# Nanobody design against a YCII-related domain-containing protein

The target was a YCII-related domain-containing protein.

Target sequence: MFIVTITYTQPIEAIEARTVEHRAWLDQHVASGLIIAAGPMVPRTGGILVVRSGGTKEELETLLKDDPFQVHGLADYTVTEFKAGKLNAALAEFA

Starting nanobody, numbered sequentially rather than by an antibody scheme: EVQLVESGGGLVQPGGSLRLSCTTSTSLLSLLTVGWYRQAPGKQRELVASITSKGKTNYADSMKGRFTISRDNARNTVFLEMNNLTTEDTAVYYCNAITGGRSRSWKEYWGQGTQVTVSS

This is the structural model for those sequences.
């Protein structure tokens, strides 16, 4: 499974200009089950994606290049892979 | 290796309708998602609509109500019905698919595109 950490590198006005497109991109991948959960950090300095198992870190990084926030150079992305050694049964389909 | 073949593009008058087809070389049920994207000259490629292996649909906000995505699992085909077309819909339309699930791969595949031109 993966954690994606999105860190804004541009002013909030530039982020907000692309938020609708970004959320449409997220909705697609949440609907497909690639993304388990996504949301802004608190405080809002970026966002977090929780990503299912079933591909490589490199494949995920390639898919993330289509995120409008990456397309427009608005944020840095860090991908952390982890093995879910303990997993709630409600998330079993994402392992 | 997944192959995607688009068809159904062409020239249409404003207010007209077209149906695009994307035929995949693998079962639609083995893909996480199949989507339609478009790119007008000098613009970035943008999502139009997508459909998941479970039949859940997503639409770009500007496409809601005019465009409908659907699938035929028996024919491994995804359709895009486009209604009330305007010159702003002129673009190359691309089929996209992402593998996933038990294949242990998130490979992204693109078709070659089909031209849609809306002109009087």
């Amino acid at each position: 499974m993966f954690i994606v950490t999105i860190t804004y590198t541009q002013p909030i006005e530039a982020i907000e200009a692309r938020t609708v497109e970004h959320r449409a991109w997220l909705d697609q991948h949440v609907a497909s089950g690639l993304i388990i959960a996504a949301g802004p950090m608190v405080p809002r300095t970026g966002g977090i994606l929780v990503v299912r198992s079933g591909g490589t870190k490199e494949e995920l990084e390639t898919l993330l290049k289509d995120d409008p926030f990456q397309v427009h150079g608005l944020a840095d992305y860090t991908v952390t892979e982890f093995k879910a050694g303990k997993l709630n049964a409600a998330l079993a389909e994402f392992a | 290796e997944v192959q995607l073949v688009e068809s159904g593009g062409g020239l249409v008058q404003p207010g007209g309708s077209l149906r695009l087809s994307c035929t995949t070389s693998t079962s639609l049920l083995s893909l996480l998602t199949v989507g339609w994207y478009r790119q007008a000259p000098g613009k970035q490629r943008e999502l139009v609509a997508s459909i998941t292996s479970k039949g859940k649909t997503n639409y770009a906000d500007s496409m809601k109500g005019r465009f409908t995505i659907s699938r035929d699992n028996a024919r491994n085909t995804v359709f895009l019905e486009m209604n009330n077309l305007t010159t702003e819909d002129t673009a190359v339309y691309y089929c996209n698919a992402i593998t996933g699930g038990r294949s242990r791969s998130w490979k992204e595949y693109w078709g070659q595109g089909t031209q849609v031109t809306v002109s009087s």

All structures and binding effects here came from computation, not measurement.

## CDR3 and position 58 of CDR2

The binder was first changed by W106Y + E108V, and predicted binding weakened. In CDR3, W106 had nestled among target residues including F2, L34, V51, L60 and L63, while E108 lay near the like-charged target D66. The variant could not be placed reliably. Tyrosine may have filled the hydrophobic pocket less well, but the effects of the two replacements could not be separated.

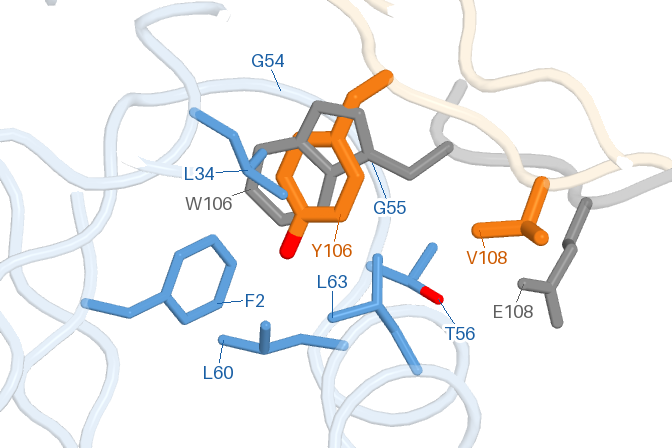
W106Y + E108V near target F2, L34, L60 and L63, with old side chains gray, new ones orange and target residues blue. In every panel, a dashed line is a polar contact in that particular model; some don't hold up in repeat predictions, and the text doesn't count them.

The N58V design was predicted to be far better able to bind. In CDR2, N58 had rested on target A31, whereas valine lay against D27 and Q28 of the same helix, probably suiting their nonpolar carbons. In the framework, Y37 gained packing and R45 a salt bridge with target D66, and Q44 met target V71, although binder L32, I98 and S105 lost contacts. This design became the current lead.

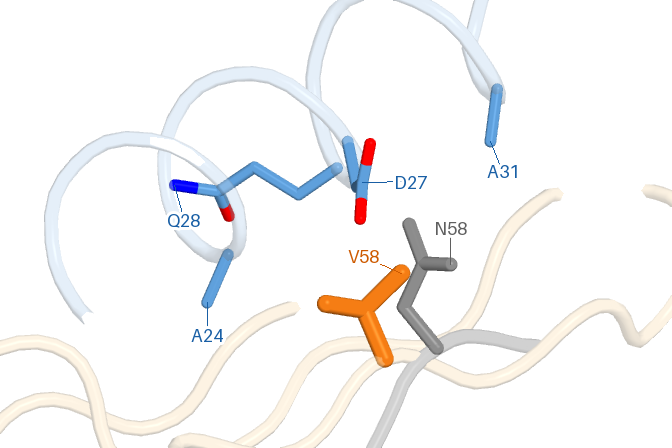
N58V beside target A24, D27, Q28 and A31.

## The base of CDR3 and the middle of CDR2

With K107R, modelled binding suffered. Lysine and arginine at this CDR3 position both formed a salt bridge with target E59, so the larger group added nothing evident, while binder S103 lost a backbone hydrogen bond to target R52. The current lead stood.

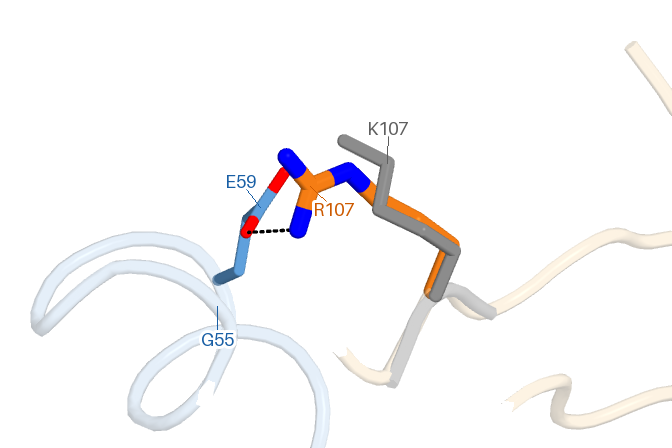
K107R beside target G55 and E59.

When the binder took on E108D, its expected engagement was greatly impaired. Aspartate still leaned on target L63 and no longer sat close to target D66, but the binder shifted, losing the contacts of Y37 with target D66 and S103 with target R52. Shortening the acid apparently disturbed more than it relieved, and the replacement was dropped.

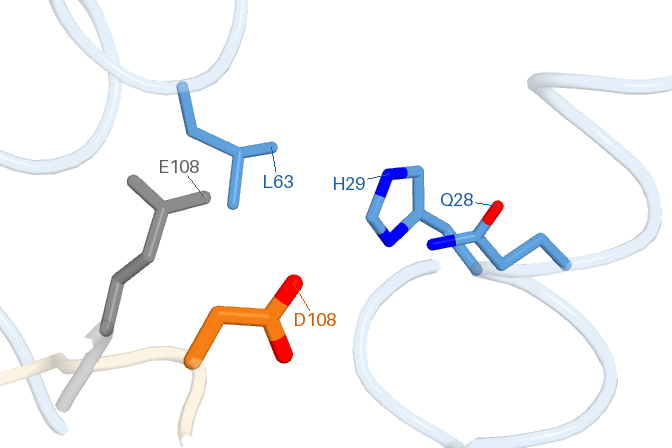
E108D with target Q28, H29 and L63.

The next design introduced T52L + G101E, and a large predicted impairment followed. T52 in CDR2 had fitted against target A31 and S32, and G101 in CDR3 had grazed target S32 and R52. No dependable arrangement emerged for the variant. A bulkier leucine or the loss of glycine's flexibility could have been responsible, and neither replacement was kept.

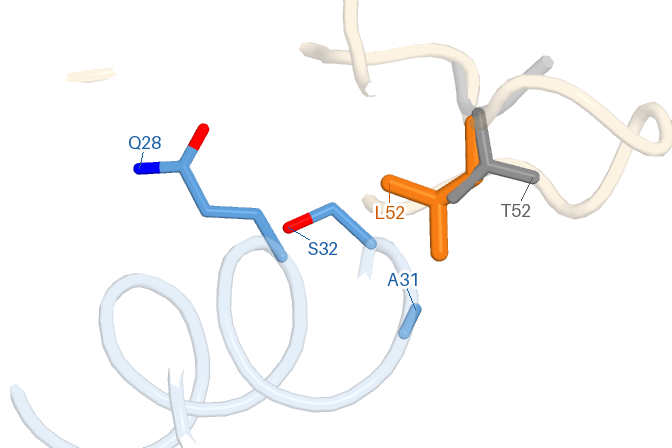
T52L, overlaid on the earlier design's pose, with target Q28, A31 and S32.

The K107R + E108Q design was computed to leave the binder better able to bind. R107 kept the salt bridge to target E59, packed against it and hydrogen-bonded to the backbone of target G54, as binder S105 now did too. Q108 only brushed target L63 but removed the negative charge near target D66. Binder S103 again lost its bond to target R52.

Because K107R alone had been unfavorable, the gain pointed to the neutral glutamine, either by itself or in cooperation with arginine. Both replacements joined N58V in the current lead.

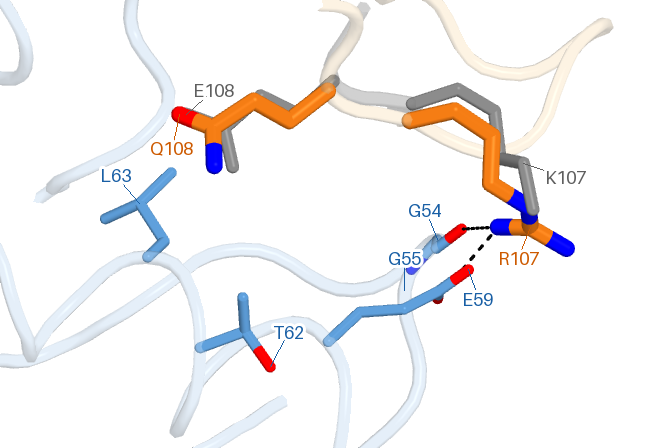
K107R + E108Q with target G54, E59, T62 and L63.

## The CDR3 loop and its CDR2 neighbors

With S50R + G101D, predicted binding suffered badly. S50 in CDR2 had made only glancing contact with target Q28, as had G101 with target R52. The variant had no trustworthy placement and was set aside. Light contact need not mean spare room, and arginine may have been too large beside the target helix.

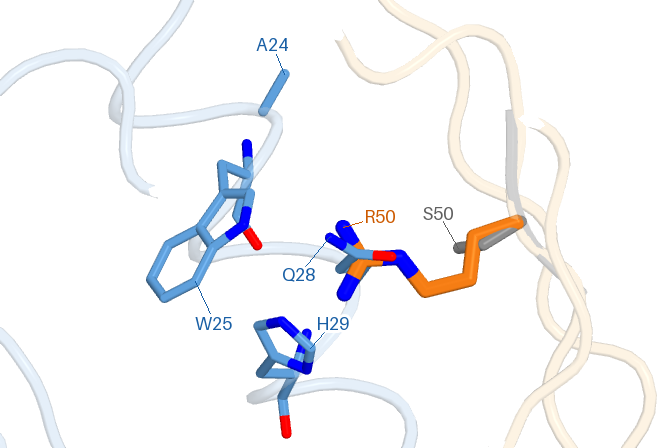
S50R, overlaid on the earlier design's pose, with target A24, W25, Q28 and H29.

Once the binder carried G101F + R107Y, its modelled engagement was much weaker. Tyrosine could not reproduce the salt bridge of R107 with target E59, and phenylalanine added a ring where G101 had skimmed target R52. Either might have mattered, but the complex was too uncertain to tell. The current lead was unchanged.

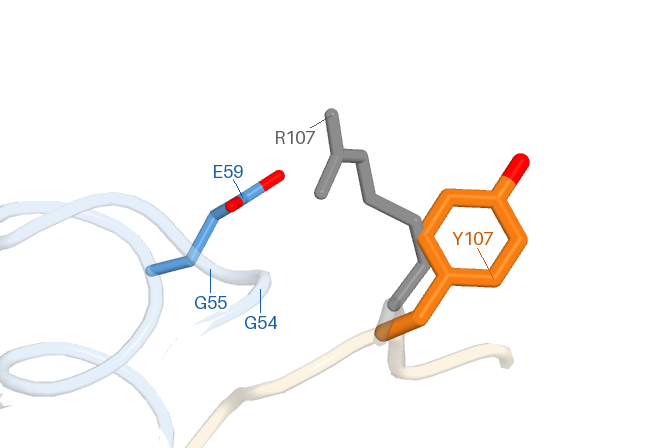
R107Y, overlaid on the earlier design's pose, with target G54, G55 and E59.

The binder was next changed by W106F alone, and computed binding declined. Phenylalanine kept much of the packing and also reached target F2 and V51. However, the backbone hydrogen bond to target G54 passed from binder position 106 to S105, and R107 lost its own bond to that glycine. Tryptophan stayed, its larger ring perhaps seating the loop better.

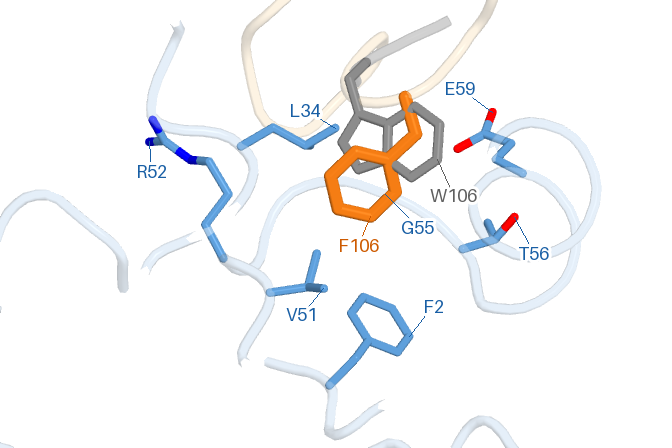
W106F, with the old binder overlaid on the new pose, among target F2, L34, V51, R52 and E59.

The Y59M + W106H design was predicted to be far less able to bind. Y59 in CDR2 had hardly reached target A24, whereas W106 had packed broadly against target L34, L60 and the loop around G54. The variant yielded no reliable complex and was discarded. A smaller, more polar ring at 106 was a plausible cause, consistent with W106F, though Y59M was not tested alone.

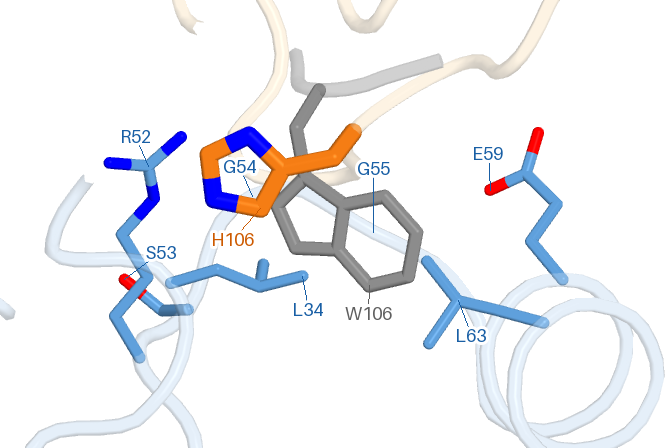
W106H, overlaid on the earlier design's pose, with target L34, R52, G54, E59 and L63.

## The target helix around Q28 and the patch around E59

In the case of K56L, expected binding fell sharply. K56 in CDR2 had lain against target A31, while leucine met target A24, W25 and Q28 with the binder in a different orientation. The new hydrophobic contacts thus belonged to a rearranged interface, suggesting that lysine better suited the original one. K56 was retained.

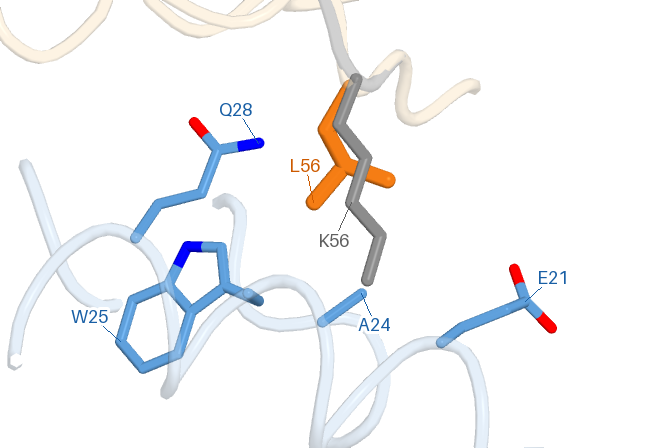
K56L, with the old binder overlaid on the new pose, near target E21, A24, W25 and Q28.

When the binder acquired S50F + G101H, its predicted engagement was severely impaired. F50 pressed against target D27 and Q28, H101 made a backbone hydrogen bond to target R52, and binder N96 and I98 gained contacts. Yet Y37 lost its hydrogen bond to target W25, L47 left target Q28, and K56 left target A31. The added bulk seemed to displace more valuable interactions, and the pair was not carried forward.

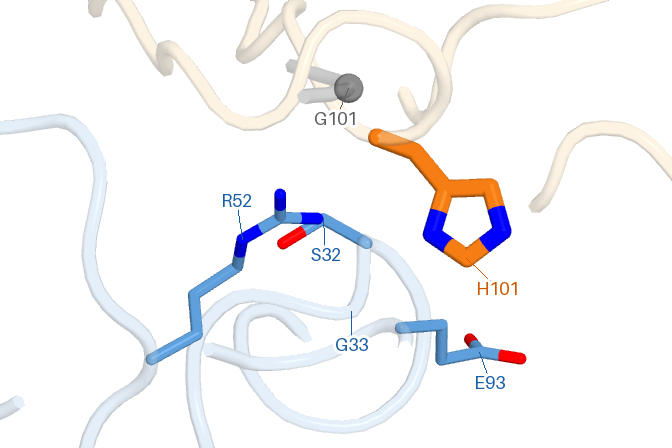
G101H with target S32, G33, R52 and E93.

The replacements S105N + R107Q came next, and a large loss in modelled binding followed. Both original CDR3 residues had hydrogen-bonded to the backbone of target G54, and R107 had paired with target E59. The new amides merely grazed those partners. Binder S50 gained packing on target Q28, but Y37 lost its bond to target W25. The missing polar links probably explained the decline, and the current lead remained.

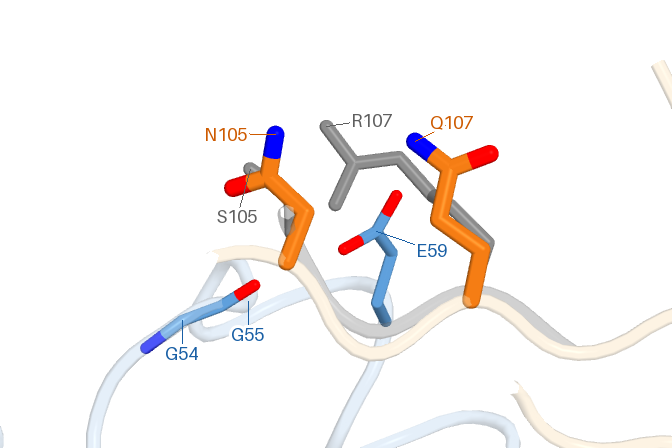
S105N + R107Q beside target G54, G55 and E59.

The Y59L design was expected to be better able to bind. Leucine, like tyrosine, scarcely met target A24, so local contacts did not explain the gain. Elsewhere, L32 in CDR1 regained packing on target L34, and R104 in CDR3 hydrogen-bonded to the backbone of target A95, suggesting an indirect adjustment. Y59L entered the current lead.

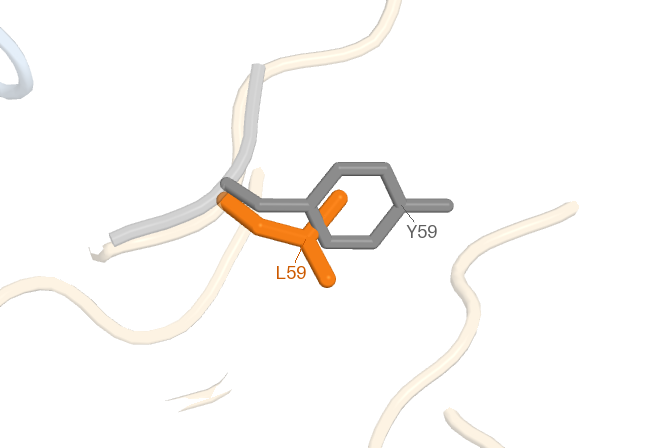
Y59L, with no target residue near enough to be drawn.

With L32Q + R107W, computed binding suffered greatly. Glutamine put a polar group where L32 had met target L34, and tryptophan removed the charge that had paired with target E59. Both changes plausibly hurt, but without a credible model of the complex their shares stayed unknown. Neither was adopted.

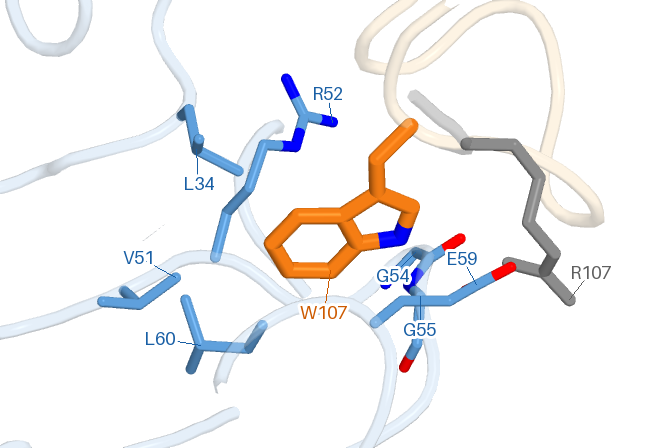
R107W with target L34, V51, R52, G54, E59 and L60.

When the binder took on V58A, its predicted engagement was impaired. Valine had spanned target A24, D27 and Q28, while alanine reached only Q28. Binder W106 gained a hydrogen bond to the backbone of target R52, but I98 lost its packing on target L63. Valine stayed, apparently offering more nonpolar surface than either alanine or asparagine.

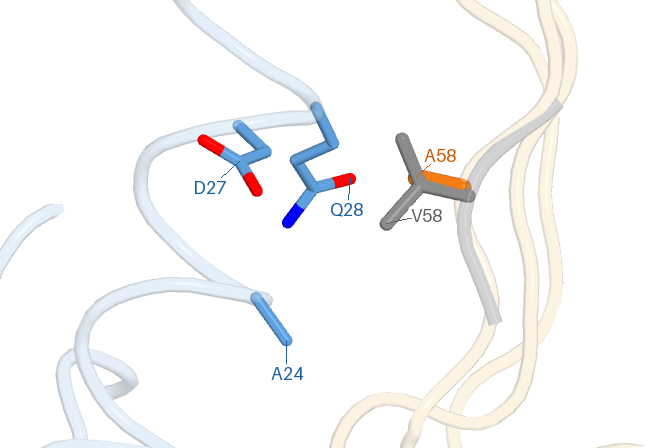
V58A beside target A24, D27 and Q28.

## The whole interface

The best design carried N58V + Y59L + K107R + E108Q. It was predicted to bind far better than the starting nanobody, with a confidently modelled interface.

Final sequence: EVQLVESGGGLVQPGGSLRLSCTTSTSLLSLLTVGWYRQAPGKQRELVASITSKGKTVLADSMKGRFTISRDNARNTVFLEMNNLTTEDTAVYYCNAITGGRSRSWRQYWGQGTQVTVSS

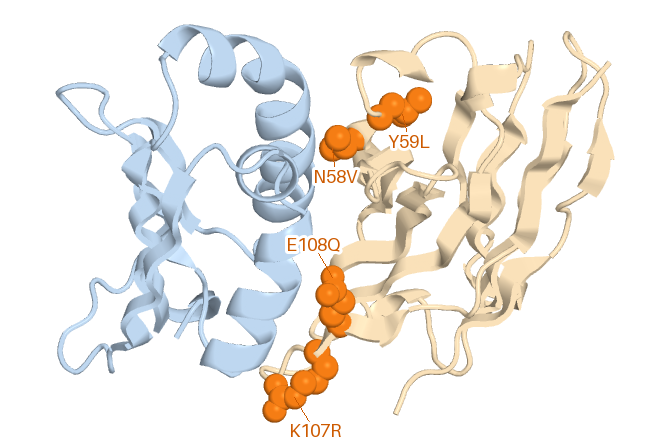
The whole final complex, with the target pale blue, the binder pale orange and the side chains of N58V + Y59L + K107R + E108Q as orange spheres.

The predictions favored a CDR3 with tryptophan at 106, packed against target L34 and L60 and hydrogen-bonded to the backbone of target S53 and G54. Around it they favored serine at 105, a positive residue at 107 facing target E59, and neutral glutamine over an acid at 108. Along the target helix from A24 to S32, they favored valine at 58, supported by S50, T52, K56 and framework Y37 and L47, with leucine at 59 apparently helping indirectly. Framework R45 paired with target D66, and binder L32 added hydrophobic contact with target L34.

The predictions disfavored smaller rings at 106, aspartate at 108, alanine at 58 and leucine at 56. Designs that enlarged S50, T52 or G101, or removed the charge at 107, also fared much worse in the models, although those replacements were tried only in pairs.